# Fitting a helical minibinder to a bacterial DUF4276 family protein

The binder in this study covers a mostly helical patch on a bacterial DUF4276 family protein. Acidic side chains and lysines share this surface with a few hydrophobic residues and with glycines, which leave the backbone accessible. The binder lays two helices across it.

Target sequence: MILCEDQQQEVFIRHFLMKKGYTQRQMRIERCPSGKQAGEQFVREKYPAELKALRQRTAKAETALLVMIDADTGTVTEMAKRLDAICSEQGVAVRNQNDRAVLLIPRRNIETWVHFLDGEAVDETTAYSKLRYESDCKLGVKGLFEICSEGECPADFPDSLKVACLEYQRVK

Starting binder: SLVDRIDEEIIDIGVRTVRLFRRLKREVRRRLGDSGAGRRIIRALNRIRRAILAVLPRMLRALD

Modelled complex:
């Protein structure tokens, strides 16, 4: 299951999971409709139900929930805490270490990760422009999959991306 | 399928290109530090990497 704010995030996660071996039929996607509301709000509103559904499905099959949401003006940790708080408010147990729920939280936006993975120097405070073609992230995504599968990220990785590789270990 | 294998080979070329140029830039920094010559070489490496990677996404889109 994929929960995300926009098309670039969806394309990024979808190709990452395809490298792990998932087929299109094995992926269910909940993405914020363009122009309807803030993507962050959409993800926060859907997250508790998807976490609950994940726990119900884990009894039958090996399933996973991948959530992407930008931290924007806050920190990666603050966004993760917001997601926990929304679960608590709805009476849904917060995510624990045994949940196959992966939080992928770019600090400013996903384009930071894409540019970095293409070999560019980046910082986590600049808002990089959207790609003209979302699928152009495929090469970077493959590179990321190999690095996260090998374990430890190099020291020069953006901190949000290092955290994302640690999160991936939940479903590796 | 043959198209899927070609697609994977193009992606692999891209991944290897990024890894190669990261390794080359690390070696330049190790040998030359933050010198003027080091900065010029890194700029040239970045131009070459960008030129190579500009072609690969277009090839992948042509296969779709």
């Amino acid at each position: 299951m994929i929960l995300c704010e926009d098309q670039q995030q969806e394309v990024f996660i979808r190709h990452f999971l395809m490298k792990k071996g998932y087929t299109q039929r094995q992926m269910r996607i909940e993405r914020c409709p363009s122009g309807k509301q803030a993507g962050e709000q959409f993800v926060r509103e859907k997250y508790p139900a998807e976490l609950k559904a994940l726990r119900q499905r884990t009894a039958k099959a090996e399933t996973a929930l991948l959530v992407m949401i930008d931290a924007d003006t806050g920190t990666v940790t603050e966004m993760a805490k917001r997601l926990d708080a929304i679960c608590s408010e709805q009476g849904v147990a917060v995510r624990n270490q045994n949940d196959r729920a992966v939080l992928l939280i770019p600090r400013r936006n996903i384009e930071t990760w894409v540019h970095f993975l293409d070999g560019e120097a980046v910082d986590e405070t600049t808002a990089y422009s959207k790609l003209r073609y979302e699928s152009d992230c495929k090469l970077g995504v493959k590179g990321l999959f190999e690095i996260c599968s090998e374990g430890e990220c190099p020291a020069d990785f953006p901190d949000s991306l290092k955290v994302a590789c640690l999160e991936y270990q939940r479903v590796k | 399928s043959l198209v899927d294998r070609i697609d994977e080979e193009i992606i692999d070329i891209g991944v290897r290109t990024v890894r190669l140029f990261r390794r080359l830039k690390r070696e330049v920094r190790r040998r030359l530090g933050d010198s003027g010559a080091g900065r010029r070489i890194i700029r040239a490496l970045n131009r070459i990497r960008r030129a190579i990677l500009a072609v690969l996404p277009r090839m992948l889109r042509a296969l779709d």

All structures and outcomes here are computed, and none has been confirmed by experiment. Swaps always refer to the 64-residue binder, and residues numbered above 100 belong to the target.

At the outset, the binder's first helix rests I11 and V15 against K142, V18 against D118, and R22 against F116. Its second helix sets L53 on D118, and L56 and L60 on L139, while its arginines pair with E120 and D136. Each step alters the current lead, the best design so far, and is judged against it.

## Step 1. D12T

When D12T is applied, binding is predicted to weaken sharply. In the first helix, D12 forms a salt bridge with K142, although it also lies near the like charge of E146. With threonine, the model cannot place the binder reliably, so the cause is uncertain. The lost charge and threonine's poor fit to helices are both candidates.

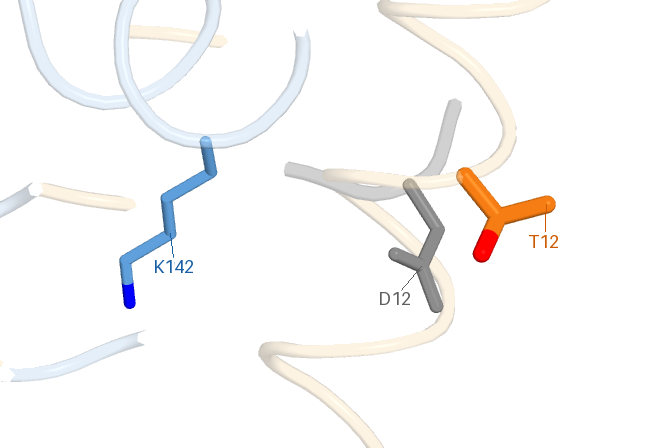
The D12T swap beside target K142, with the old side chain in gray, the new one in orange and the target in blue. The close-ups each come from a single predicted structure, whose polar contacts are dashed; the text follows the consensus of the predictions, so the two can differ.

## Step 2. V18I

With V18I in place, predicted binding falls. V18, in the first helix, sits against D118, and isoleucine is just one carbon larger. The variant yields no dependable arrangement to inspect, but the loss suggests a site with little spare room.

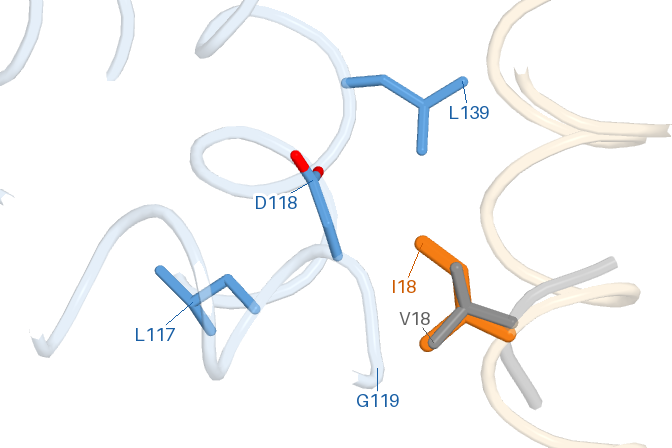
V18I among target residues L117, D118, G119 and L139.

## Step 3. T17V

By the model's reckoning, T17V binds about as well as the current lead. The swap exchanges a hydroxyl for a methyl group in the first helix, and neither residue keeps in touch with the target. The starting design remains the lead.

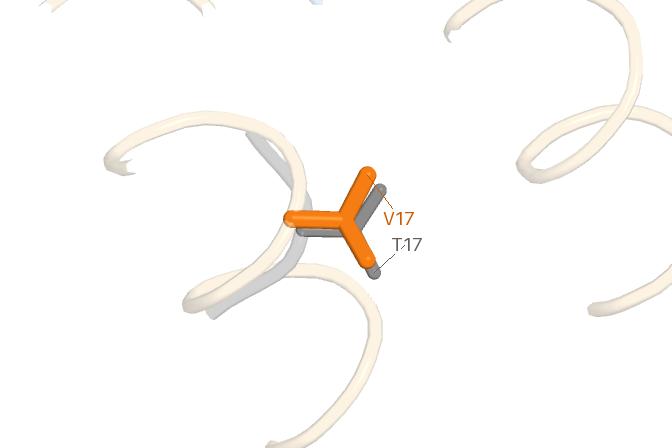
T17V, with no target residue near enough to draw.

## Step 4. E9A

The computed verdict on E9A is that it stabilizes binding. Neither glutamate nor alanine at this first-helix position has a lasting contact with the target. Elsewhere, binder V15 gains contact with L139, and binder D12 loses its salt bridge to K142, so that bridge appears dispensable.

The benefit is probably indirect. Alanine favors helices, and it removes a charge from a crowded acidic run on the binder. E9A is carried forward.

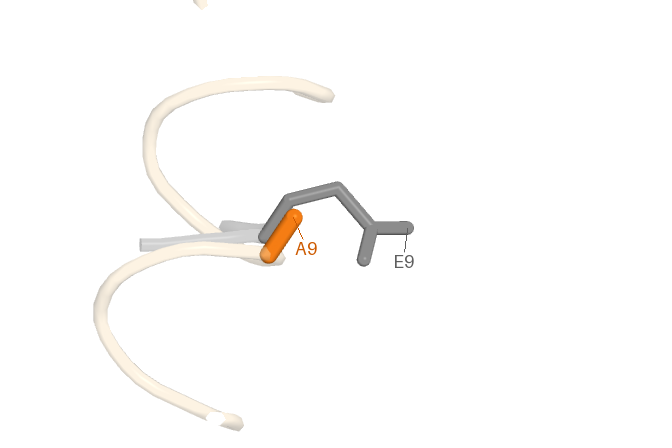
E9A, with no target residue within drawing range.

## Step 5. P57Y

With P57Y, the binder is predicted to grip the target far better. Proline, in the second helix, only grazes D136. Tyrosine lies against D118, D136 and L139, and hydrogen bonds to D118 and the backbone of D136. Binder I11 and L53 also gain contact with L139 as V15 loses it, and binder D7 pairs with K138.

Tyrosine's ring and hydroxyl suit a site where a leucine lies among aspartates. Removing proline, which cannot donate a backbone hydrogen bond, may also improve the helix, and this step cannot separate the two effects. The current lead becomes E9A+P57Y.

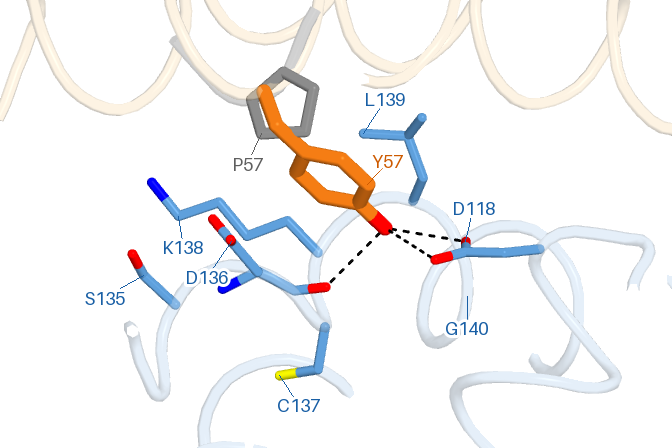
P57Y beside target D118 and the stretch from S135 to G140.

## Step 6. D7E

When D7E is applied, binding is expected to persist nearly unchanged. Glutamate keeps the salt bridge from the first helix to K138, plausibly because a flexible lysine can accommodate either length of acid. Binder I11 loses contact with K138, and binder R49 its hydrogen bond to the G119 backbone, at no evident cost. The swap is not kept.

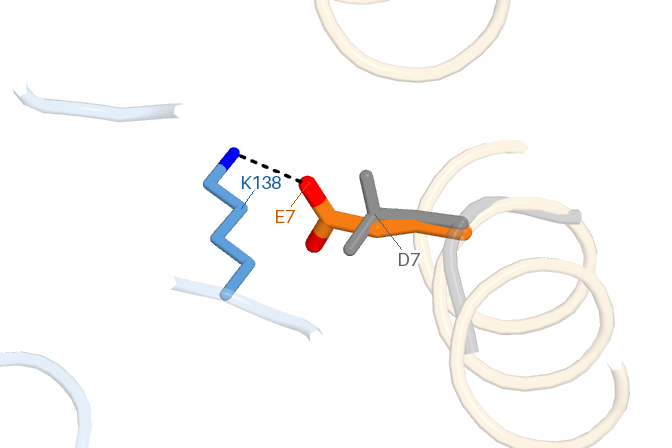
D7E next to target K138.

## Step 7. I48T

With I48T in place, modelled binding stays level. Neither isoleucine nor the smaller, more polar threonine engages the target consistently from this second-helix position, which probably explains the tolerance. The lead retains isoleucine.

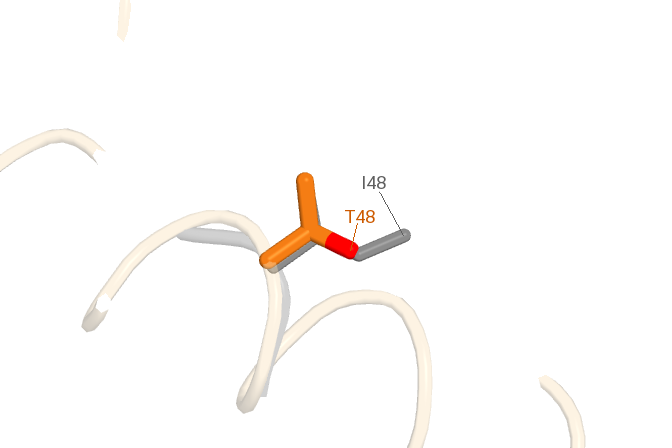
I48T, with no target residue close enough to appear.

## Step 8. V18Y

The model rates V18Y a far weaker binder than the current lead. A large aromatic ring replaces the compact valine against D118, and no trustworthy bound structure emerges. Taken with V18I, this suggests that extra bulk here keeps the first helix from seating.

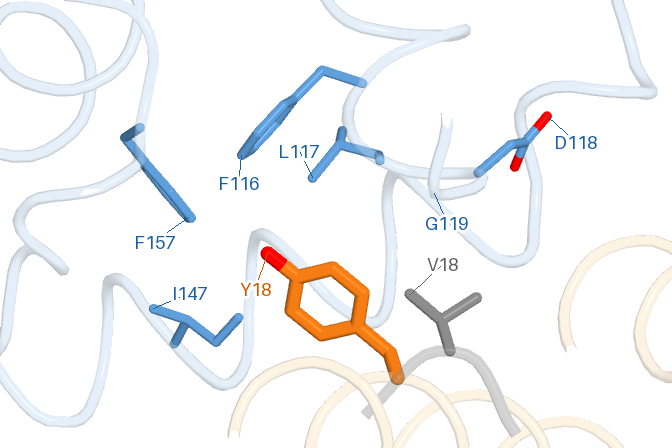
V18Y with target residues F116 to G119, I147 and F157.

## Step 9. I11L

For I11L, the computed verdict is neutral. Leucine meets K138, L139 and K142 from the first helix just as isoleucine does, although binder L53 loses contact with L139. The target's leucine and the hydrocarbon stems of its lysines seem to accept either isomer. The lead is unchanged.

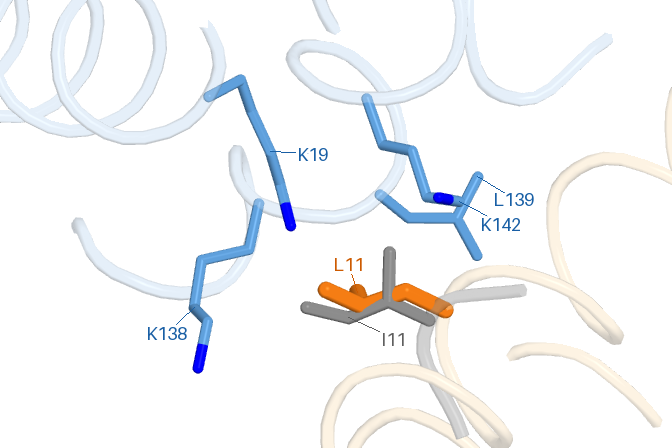
I11L among target residues K19, K138, L139 and K142.

## Step 10. Y57H

With Y57H, the predicted grip is about the same. Histidine preserves the hydrogen bond to D118 and still lies against D136 and L139, but gives up packing against D118 and the bond to the D136 backbone. Binder L56 moves onto L139 as I11 and L53 leave it. A smaller polar ring appears sufficient, though the lead keeps tyrosine.

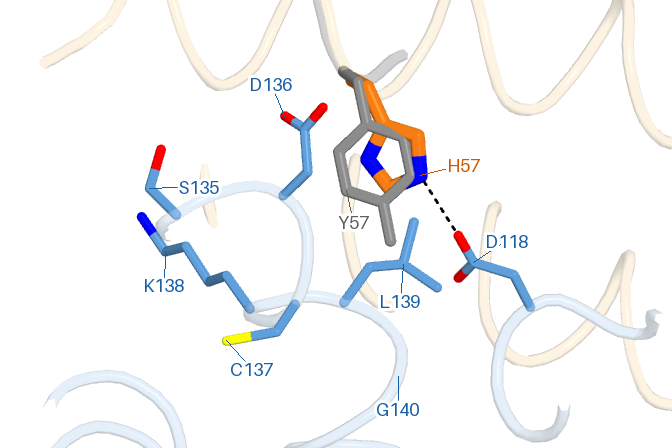
Y57H near target residues including D118, D136 and L139.

## Step 11. Y57T

When Y57T is applied, binding is expected to weaken greatly. Threonine merely brushes D136 and makes none of tyrosine's hydrogen bonds to the target, while binder I11 loses L139. Short reach may contribute, as may branching at the beta carbon, which sits awkwardly in a helix.

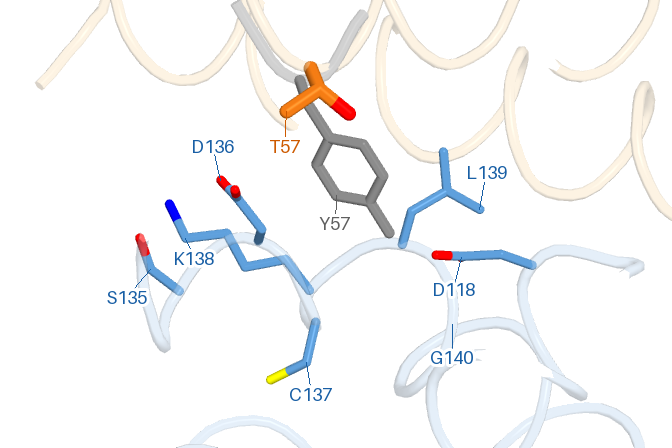
Y57T beside target D118 and residues S135 to G140.

## Step 12. Y57V

With Y57V in place, predicted binding falls steeply. Valine rests on D136, but lacks tyrosine's hydrogen bonds and its reach to D118 and L139. Valine and threonine differ in polarity yet fare alike, which points toward their shared short, branched shape.

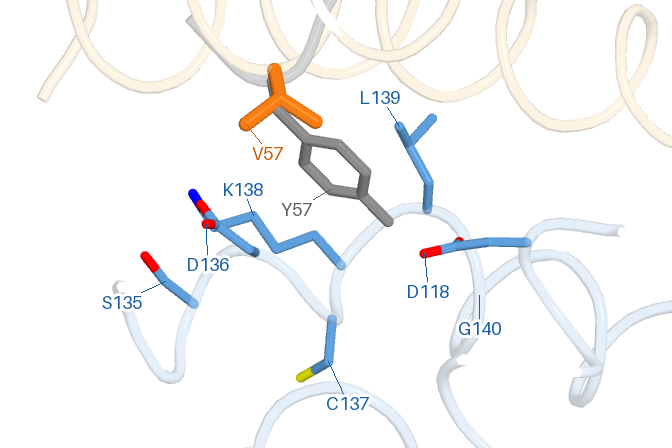
Y57V with target neighbors including D118, D136 and L139.

## Step 13. Y57N

By the model's reckoning, Y57N roughly matches the current lead. Of tyrosine's contacts, asparagine retains only the packing against D136, much as valine does, so its own contacts do not explain the result.

Binder L60 gains contact with K138 and L139 and may compensate. Asparagine also lacks both proline's ring and a beta branch, so backbone shape could matter as much as any particular bond. Tyrosine stays in the lead.

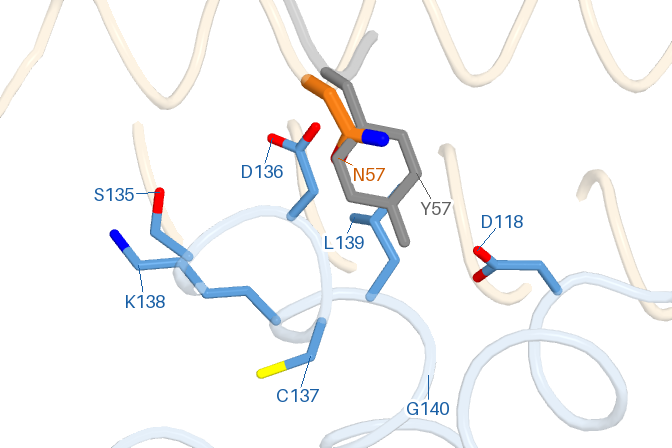
Y57N alongside target D118 and the S135 to G140 segment.

## Step 14. G14N

The computed verdict on G14N is that it strongly destabilizes binding. Glycine, in the first helix, scarcely reaches L139, whereas asparagine presses against it. Binder L60 also gains L139, but along the first helix I11 loses K138, V15 loses K142 and V18 loses D118. The new side chain probably acts as a wedge, making a local contact while lifting its neighbors away.

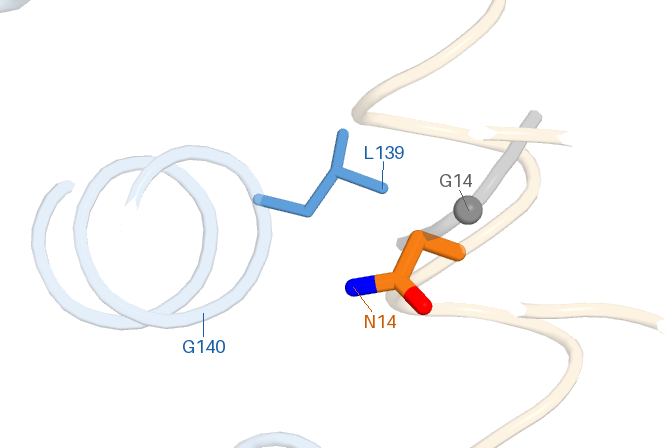
G14N beside target L139 and G140.

## Step 15. E8Q

With E8Q, the binder is modelled to hold the target about as firmly. The salt bridge from this first-helix position to the target's K19 becomes a hydrogen bond. A neutral polar partner seems adequate for that lysine, and the lead is unchanged.

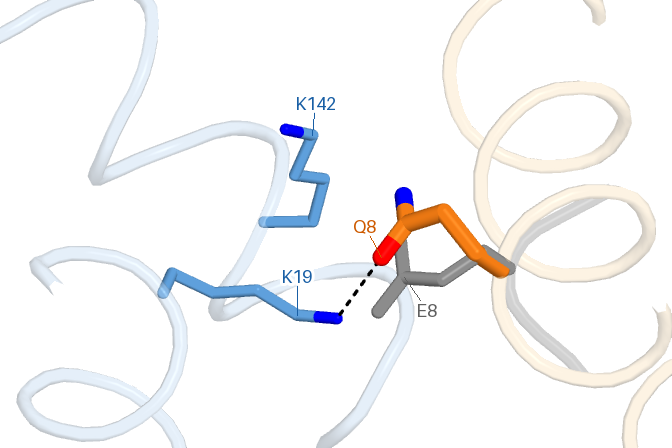
E8Q with target lysines K19 and K142.

## Step 16. D64A

When D64A is applied, predicted binding holds steady. The binder's last residue, just beyond the second helix, loses its salt bridge to K138, and alanine makes no lasting contact in its place. An ion pair at a chain end may be worth little, and a new contact between binder L60 and K138 may offset it. The lead keeps aspartate.

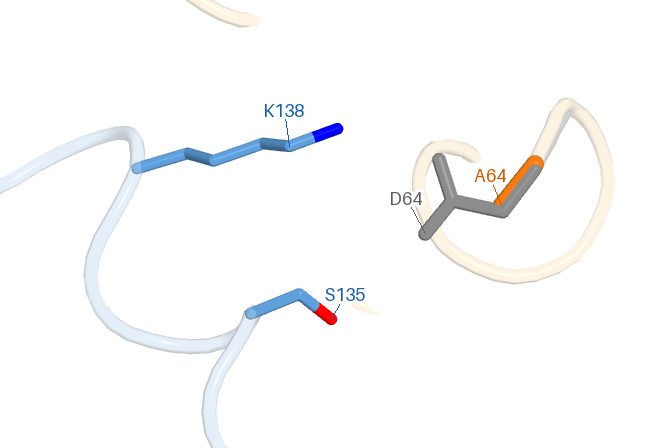
D64A near target S135 and K138.

## Step 17. R19Y

With R19Y in place, computed binding stays level. Arginine in the first helix forms salt bridges with E146 and E150, while tyrosine hydrogen bonds to E146. Surface ion pairs compete with water, which may be why a neutral donor serves about as well. The swap is not adopted.

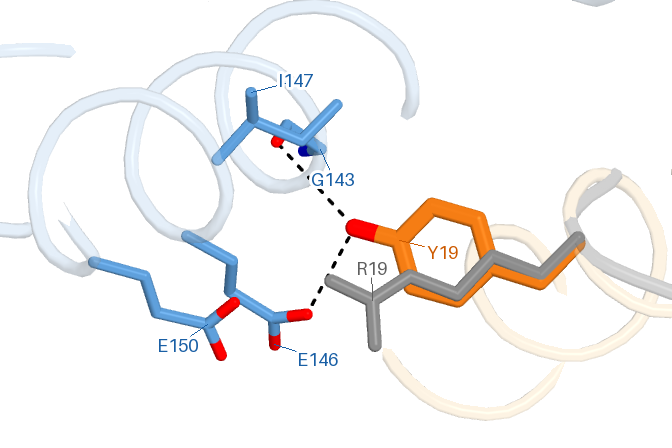
R19Y among target residues G143, E146, I147 and E150.

## Step 18. E8D

The model finds E8D about as good a binder as the current lead. The shorter acid still forms the salt bridge to the target's K19. Together with E8Q, this suggests that neither exact length nor charge is critical here. Glutamate remains.

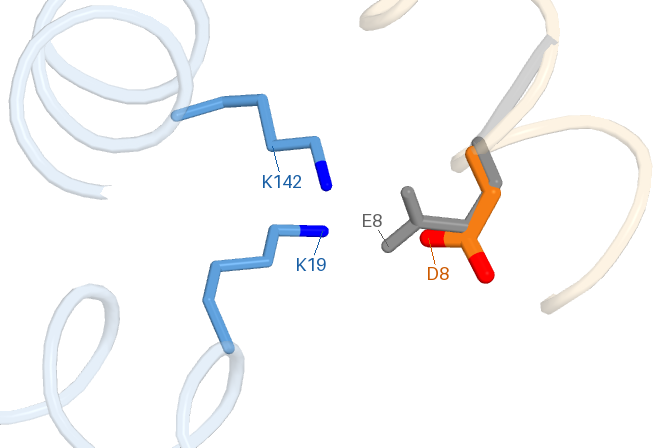
E8D beside target K19 and K142.

## Step 19. V18A

For V18A, the verdict is a large predicted loss of binding. Valine sits against D118, whereas alanine only skims L117 and D118, and binder L53 slips off L139. Alanine probably leaves a gap. Since isoleucine and tyrosine also lose ground, the site appears closely matched to valine's size.

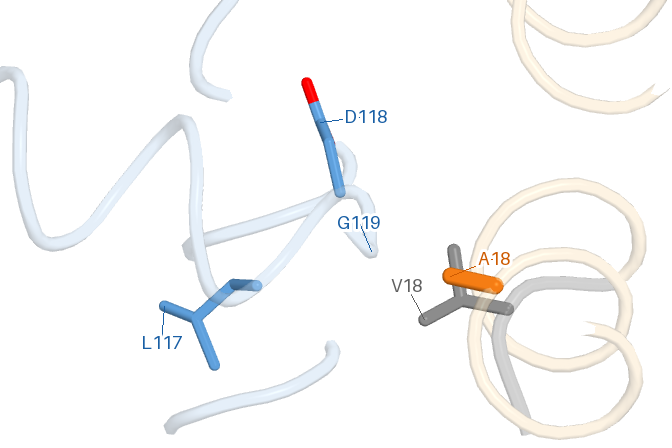
V18A next to target L117, D118 and G119.

## What the target asks of a binder

The best design overall is E9A+P57Y. It is predicted to bind far better than the starting design, and its interface is modelled with confidence.

Final binder: SLVDRIDEAIIDIGVRTVRLFRRLKREVRRRLGDSGAGRRIIRALNRIRRAILAVLYRMLRALD

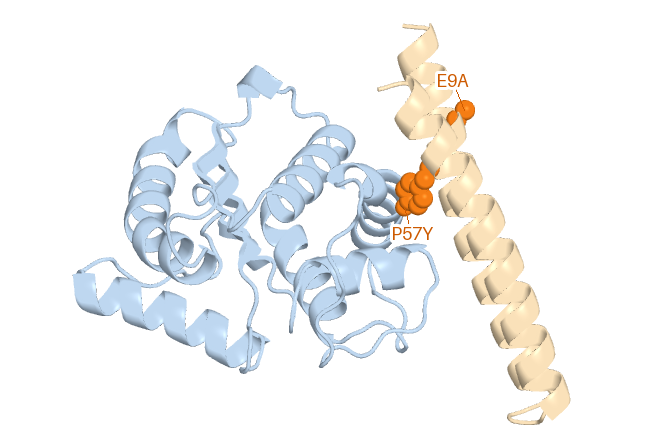
The whole final complex, with the target in pale blue, the binder in pale orange and the side chains changed by E9A+P57Y as orange spheres.

The predictions favor a close fit around the target's D118 and L139. On the binder's first helix, that means glycine at position 14, valine at 18, and isoleucine or leucine at 11. Alanine is preferred to glutamate at 9, away from direct contact. On the second helix, position 57 favors tyrosine, with histidine and asparagine about equal to it.

Around this center, binder R22, K25 and R49 hydrogen bond to the target's backbone, L53 covers D118 and L139, R49 and R50 pair with E120, and R61 pairs with D136. These positions are never varied, so their individual worth is unknown. The salt-bridging residues at binder positions 7, 8, 19 and 64 each tolerate the single swaps tried.

The predictions disfavor a larger or smaller residue at 18, asparagine and probably other bulk at 14, threonine at 12, and proline, threonine or valine at 57. On this surface, they appear to reward well-seated helices more than any one peripheral charge pair.